Client: How does a nanobody grip a surface where exposed leucines and tyrosines lie among glutamates, lysine and polar amides? My target is a cysteine-rich VLP domain-containing protein from Bacillota.

The target sequence is: MENRFCKRCLLDVIFEEAEYKNMKEYIESISEHIKTEEHEYARRLNFCLQCDNLINGMCKICGCFVEMRAAVKTNYCPSIEKKW

The starting nanobody is: DVQLVESGGGSVQAGGSLRLSCAASGRTSSLKRMAWFRQAPGKEREFVVAIFLKYGYPSYADSVKGRFTISVDNAKDTVYLQMNSLKPEDTAVYYCAASKEYSVLPRSLAYWGLGTQVTVSS

The predicted pose of the binder on its target:
């Protein structure tokens, strides 16, 4: 997937039904080789759920959907504290 | 296809404790997350706590951290909310909600209970 999901664009247009479906389809399409395992995915999302930087499903530090960023195993929390 | 039933609400004095239960029934095997929300009169519904059922990872609102504890009985498809050191500002209708998705978005919470009243008097 190319640059359709630029960080600023995601902040401006998120939560239309079509964008929600696109996010879910993206996550389902992630190669199993690079996709975060279910246990670690739940762990990462749990930190985001408690984080003050979470705005409408996005981390305001990077402007990314946390569900998308957390779904790639080599990604990390963009916070200086690296909460996950 | 999933029904949620809350119980355990009631009235207590400030400093007291209550334990809420949310029992899920129906096609519950696909549930991934359950949550508690609350709504006081004249206020918007607010998040209280959620848990990822399989792994037991809870997340709490700052206003209840250290006072409320969520737990899961996966054999009974039931979550419990132990509420200690209750304050008058905890007075609200408490709603149980559930999702079949690993998601941080409230829109993923497709199943909701009817709520149980908690009243904390000074």
């Amino acid at each position: 997937m190319e640059n359709r999901f630029c960080k600023r664009c995601l902040l401006d247009v998120i939560f239309e039904e079509a964008e929600y479906k696109n996010m879910k389809e993206y996550i389902e399409s992630i190669s199993e080789h690079i996709k975060t395992e279910e246990h670690e995915y739940a762990r990462r999302l749990n930190f985001c759920l408690q984080c003050d930087n979470l705005i409408n499903g996005m981390c305001k530090i990077c402007g990314c959907f946390v569900e998308m960023r957390a779904a790639v195993k080599t990604n990390y929390c963009p916070s200086i504290e690296k909460k996950w | 296809d999933v029904q949620l039933v809350e119980s355990g609400g009631g009235s207590v004095q400030a400093g007291g404790s209550l334990r809420l239960s949310c029992a899920a029934s129906g096609r519950t095997s696909s549930l991934k997350r359950m949550a508690w929300f609350r709504q006081a009169p004249g206020k918007e519904r607010e998040f209280v706590v959620a848990i990822f059922l399989k792994y037991g990872y809870p997340s709490y609102a700052d206003s209840v951290k250290g006072r409320f504890t969520i737990s899961v009985d996966n054999a009974k498809d039931t979550v419990y909310l132990q509420m200690n050191s209750l304050k008058p500002e905890d007075t609200a209708v408490y709603y149980c909600a559930a999702s079949k998705e690993y998601s941080v978005l409230p829109r993923s919470l497709a199943y909701w209970g009817l709520g149980t009243q908690v009243t904390v008097s000074s």

Consultant: It has to cover the greasy parts of this mostly helical site while leaving polar groups either a partner or access to water. All structures and outcomes here are computed, with nothing measured in an experiment. Numbering runs sequentially along each chain and follows no antibody scheme. Each mutant is compared with the parent, meaning the best design so far.

Client: What does Glu101 to Lys do in the binder's CDR3?

Consultant: The predicted effect is negative. Glu101 forms a salt bridge with target Lys24 and a hydrogen bond to target Tyr20, whereas the mutant has no reliable pose. Reversing the charge probably turns attraction to Lys24 into repulsion.

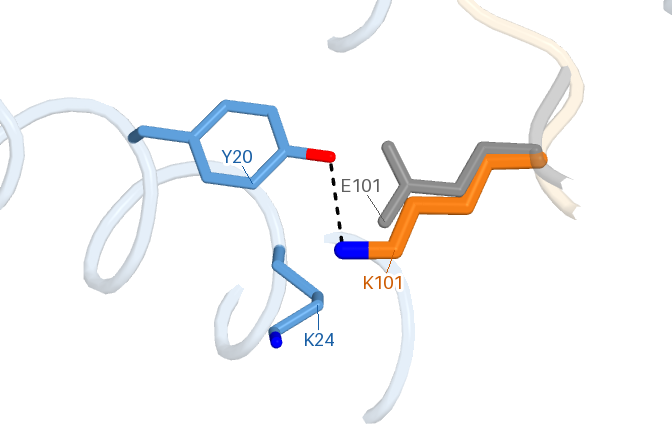
Glu101 to Lys, with the old side chain in gray, the new one in orange, and target Tyr20 and Lys24 in blue. The close-ups each come from a single predicted structure, whose polar contacts are dashed; the text follows the consensus of the predictions, so the two can differ.

Client: And Phe52 to Tyr, in CDR2?

Consultant: It ranks worse. Phe52 lies against target Ala42, Leu45, Asn46 and Leu49. Tyrosine loses Ala42, and binder Arg33 comes away from Leu49. The added hydroxyl may fit poorly on this largely nonpolar helix face.

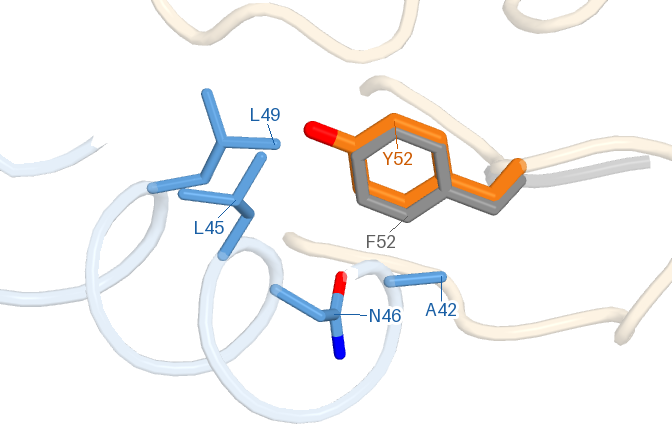
Phe52 to Tyr beside target Ala42, Leu45, Asn46 and Leu49.

Client: What about Arg107 to Phe, in CDR3?

Consultant: Computed binding goes down. Arginine pairs with target Glu17, donates a hydrogen bond to the Phe15 backbone and rests on Tyr20. Phenylalanine touches Glu17 and Tyr20 but makes neither polar interaction, and a neutral ring is probably a poorer neighbour for the carboxylate.

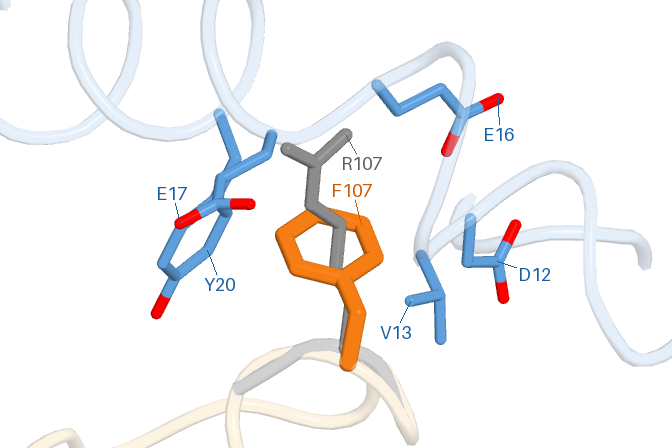
Arg107 to Phe, with the old binder laid onto the new pose, near target Glu16, Glu17 and Tyr20.

Client: How does Ser59 to Phe fare in CDR2?

Consultant: This mutant is predicted to bind more weakly. Serine contacts target Gln50, and the ring reaches Leu49 as well, but binder Pro58 loses its backbone hydrogen bond to target Asn46. The extra bulk may push the neighbouring backbone out of position.

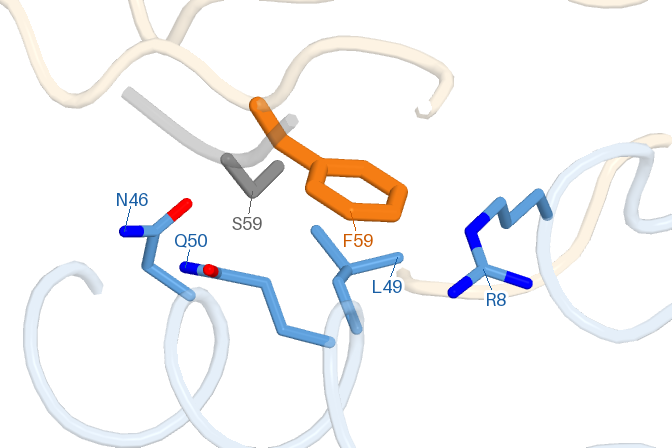
Ser59 to Phe with target Arg8, Asn46, Leu49 and Gln50.

Client: What happens with Phe52 to Leu?

Consultant: It is predicted to be harmless, ranking about the same, so the parent stays. Leucine keeps target Ala42 and Asn46 but loses Leu45 and Leu49, and binder Tyr55 and Tyr57 shed some packing. New polar contacts may compensate: binder Lys32 pairs with target Glu38, and binder Ser59 hydrogen bonds to the side chain and backbone of Asn46.

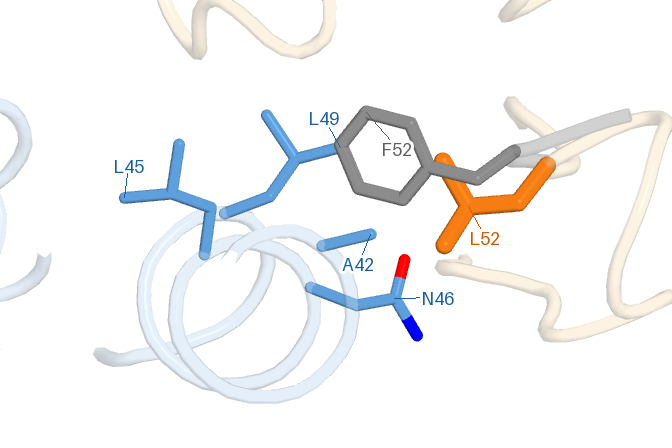
Phe52 to Leu beside target Ala42, Leu45, Asn46 and Leu49.

Client: Suppose CDR3 takes both Glu101 to Trp and Leu105 to Thr?

Consultant: That ranks far worse. The parent uses Glu101 to engage target Tyr20 and Lys24, and Leu105 to cover Phe15, Tyr20 and Gly57. The mutant cannot be placed with confidence. Losing a charge partner and a hydrophobic side chain could both matter, but their shares cannot be separated.

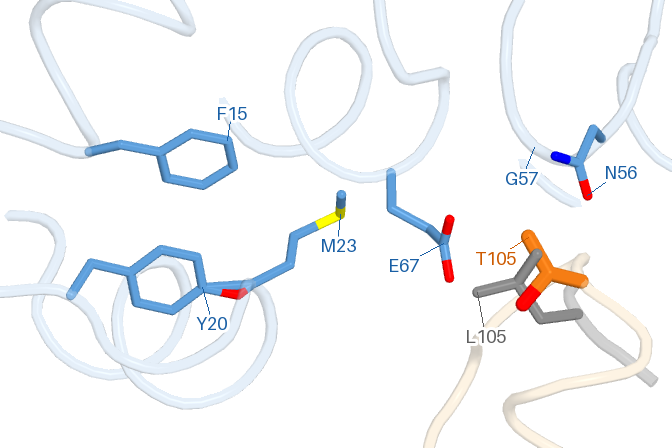
Leu105 to Thr among target Phe15, Tyr20, Met23, Asn56, Gly57 and Glu67.

Client: And Ser103 to Ile, in the same loop?

Consultant: The predicted effect is strongly negative. The serine hydrogen bonds to target Glu67, and with isoleucine no dependable pose emerges. A branched hydrocarbon cannot replace that bond and may also crowd the carboxylate.

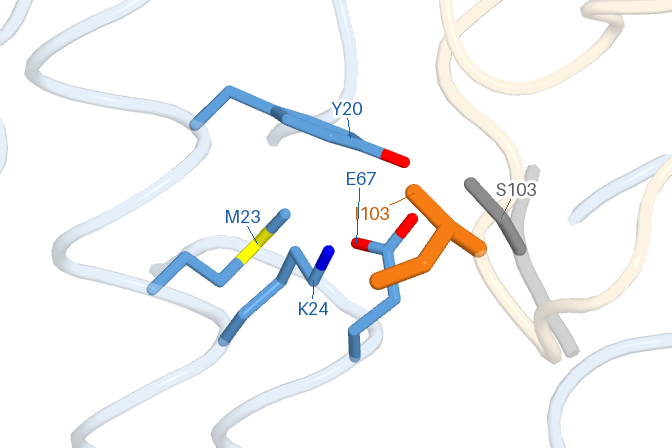
Ser103 to Ile near target Tyr20, Met23, Lys24 and Glu67.

Client: What does Ser108 to Leu do, further along CDR3?

Consultant: It is predicted to be harmful. Serine only grazes target Tyr20, while leucine settles against it, and binder Arg107 loses its hydrogen bond to the target Phe15 backbone. The larger side chain may shift the loop, though the lost bond need not be the cause.

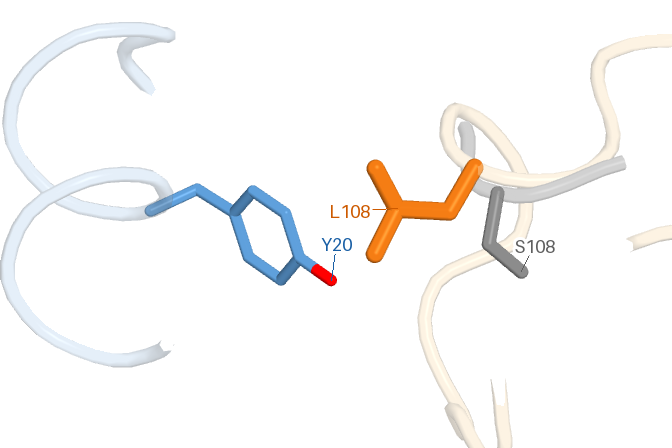
Ser108 to Leu next to target Tyr20.

Client: How about Phe52 to Leu together with Pro58 to Thr, in CDR2?

Consultant: Computed binding goes down. Leu52 retains only target Ala42, while Thr58 preserves the backbone hydrogen bond to Asn46. Since Leu52 alone is about neutral, the cost seems to come from Thr58 or the combination. Proline's rigidity may help hold this loop in shape.

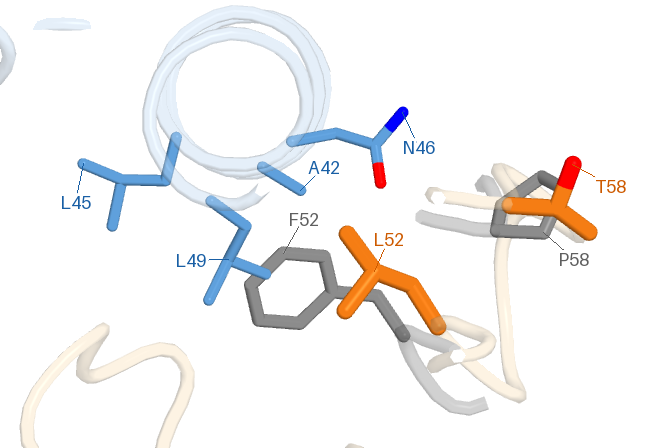
Phe52 to Leu and Pro58 to Thr with target Ala42, Leu45, Asn46 and Leu49.

Client: What is predicted for Tyr102 to Asn, in CDR3?

Consultant: The mutant is predicted to bind much more weakly. Tyrosine spreads across target Glu38, Tyr41 and Ala42, and with asparagine the binding pose becomes uncertain. A short amide probably cannot supply the broad surface that the ring lays on this helix.

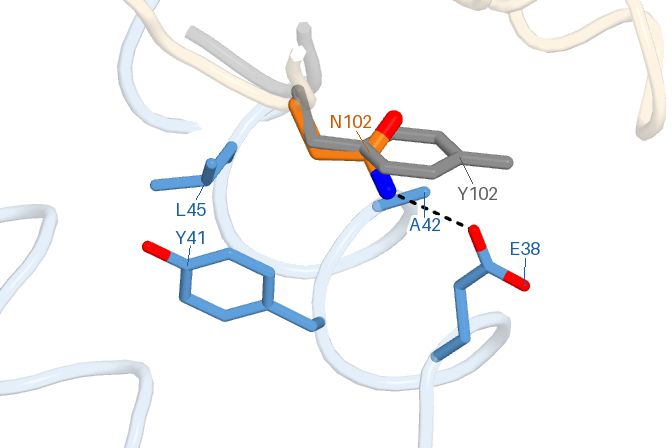
Tyr102 to Asn beside target Glu38, Tyr41, Ala42 and Leu45.

Client: And Val104 to Met with Leu105 to Ala, also in CDR3?

Consultant: The pair ranks worse. Methionine keeps valine's backbone hydrogen bond to target Glu67 and its contacts with Leu49, Leu54 and Val66, but loses the packing against Leu45 and Glu67. Ala105 reaches target Tyr20 but no longer Phe15 or Gly57, and binder Arg33 leaves Leu49. Thinner packing is a plausible cause, although neither replacement can be blamed alone.

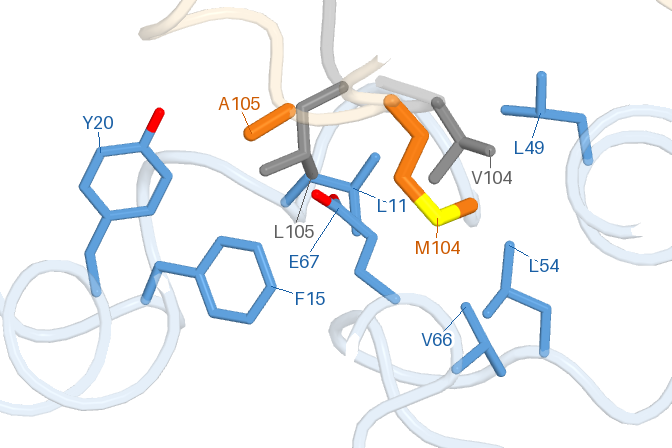
Val104 to Met and Leu105 to Ala among target Phe15, Tyr20, Leu49, Leu54, Val66 and Glu67.

Client: Back in CDR2, what about Ser59 to Ile?

Consultant: Computed binding goes down sharply. Serine sits against target Gln50, but the mutant gives no trustworthy pose to compare. Since phenylalanine also does poorly here, I infer that this position is ill suited to bulky hydrophobic groups.

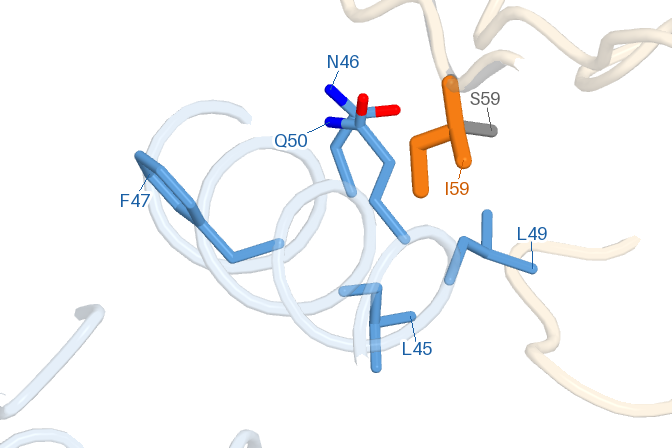
Ser59 to Ile, with the mutant laid onto the earlier design's pose, near target Asn46, Leu49 and Gln50.

Client: How does Arg107 to Tyr compare?

Consultant: Its predicted effect is negative. Tyrosine preserves the hydrogen bond to the target Phe15 backbone and touches Phe15, Glu16 and Tyr20, while binder Ser59 gains contact with Leu49. However, the salt bridge to Glu17 is gone. Both aromatic replacements remove the positive charge, suggesting that it helps this parent beside the acidic stretch.

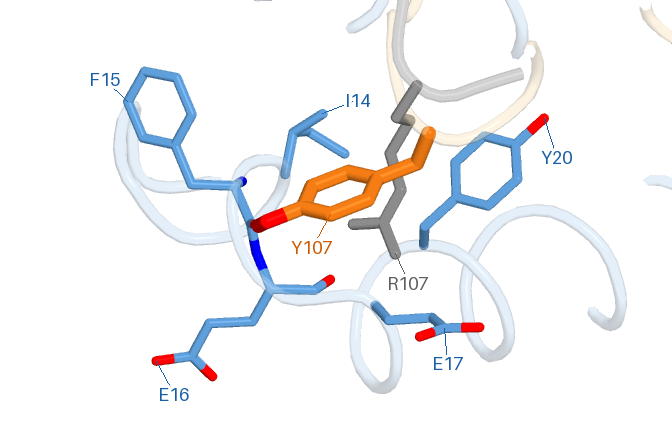
Arg107 to Tyr with target Ile14, Phe15, Glu16, Glu17 and Tyr20.

Client: What follows from Val104 to His?

Consultant: It is predicted to bind more weakly. Valine nestles among target Leu45, Leu49, Leu54, Val66 and Glu67, whereas the histidine mutant has no well-defined placement. A larger, polar ring probably suits this mostly aliphatic patch less well.

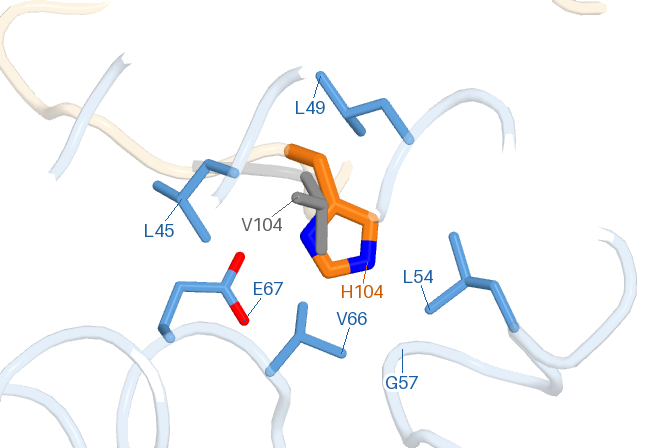
Val104 to His among target Leu45, Leu49, Leu54, Val66 and Glu67.

Client: And Leu53 to Val, in CDR2?

Consultant: This ranks better and becomes the parent. Neither side chain makes lasting contact with the target, and binder Arg107 loses its hydrogen bond to the target Phe15 backbone. The contacts do not explain the gain, but they suggest that this bond is dispensable.

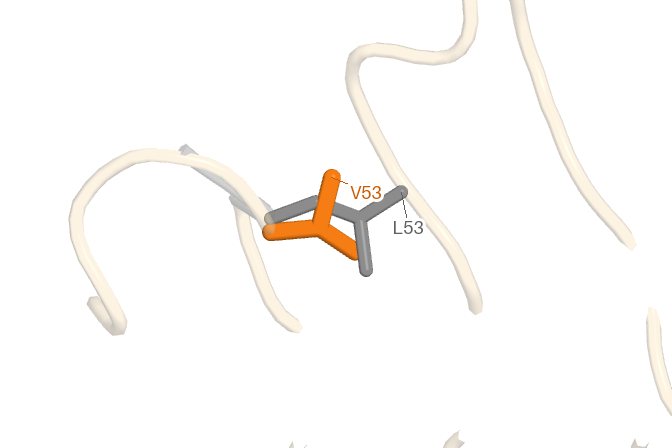
Leu53 to Val, with no target residue close enough to be drawn.

Client: What about Leu105 to Phe with Ala110 to Val, in CDR3?

Consultant: Computed binding goes up, and both replacements join Val53 in the parent. Before the change, Leu105 touches target Tyr20 and Gly57. Phenylalanine keeps these and adds Met23, Asn56, Phe65 and Glu67, although binder Val104 loses Leu54. Position 110 has no persistent target contact with either side chain. The ring's wider coverage is a plausible explanation, but neither replacement is tested alone, so the credit belongs to the pair.

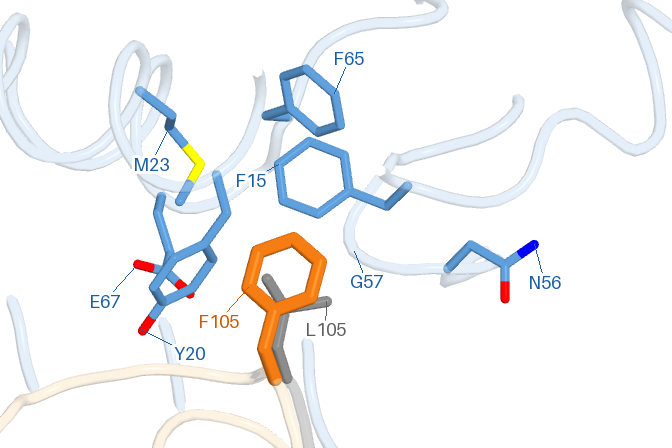
Leu105 to Phe among target Tyr20, Met23, Asn56, Gly57, Phe65 and Glu67.

Client: What does Leu109 to Phe do in that loop?

Consultant: It is predicted to be helpful and is carried forward. Neither residue consistently touches the target, and binder Glu101 loses its hydrogen bond to target Tyr20. An effect on the loop's own packing is possible, but the interface contacts do not account for the result.

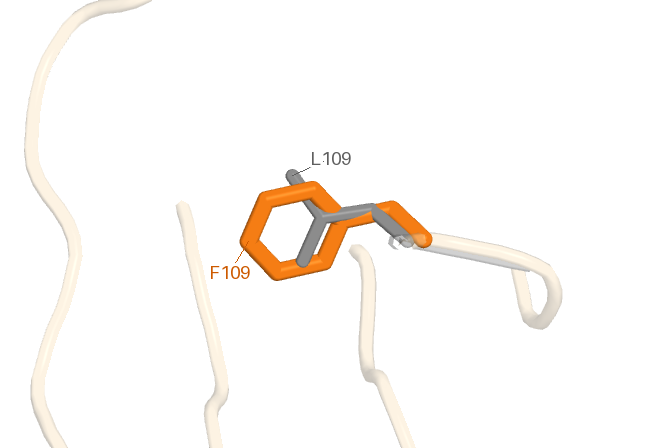
Leu109 to Phe, with no target residue near enough to appear.

Client: Which design comes out best overall?

Consultant: The one combining Leu53 to Val, Leu105 to Phe, Leu109 to Phe and Ala110 to Val. It ranks far better than the start, and its interface is predicted with confidence.

Its sequence is: DVQLVESGGGSVQAGGSLRLSCAASGRTSSLKRMAWFRQAPGKEREFVVAIFVKYGYPSYADSVKGRFTISVDNAKDTVYLQMNSLKPEDTAVYYCAASKEYSVFPRSFVYWGLGTQVTVSS

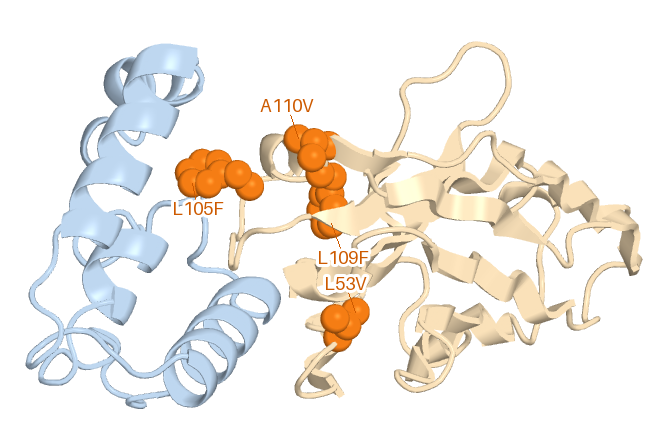
The whole final complex, with the target in pale blue, the binder in pale orange and side chains that differ from the start as orange spheres.

Client: So what does this target want from a binder?

Consultant: The predictions favor broad coverage of the target helix from Glu38 to Gln50. Binder Phe52, Tyr55, Tyr57 and Tyr102 supply rings, with leucine tolerated at 52, and Arg33 leans on target Leu49. Polar contacts accompany that packing: binder Lys54 and Tyr55 engage target Glu38, Tyr57 bonds to His39, and the Pro58 backbone bonds to Asn46.

In CDR3, they favor an acid at 101 facing target Lys24, a small hydrogen bond donor at 103 for target Glu67, and compact valine at 104 on the aliphatic patch. A large hydrophobic side chain seems to suit 105, with phenylalanine favored in company with Val110. Arginine is preferred to either aromatic tried at 107, although in the final design it retains only its contact with target Tyr20. Val53 and Phe109 show that positions without steady target contact can also improve predicted binding.

The predictions argue against a positive charge at 101, tyrosine at 52, a short amide at 102, histidine at 104, and bulky hydrophobic groups in place of the serines at 59, 103 and 108, even where that bulk adds contact with the target.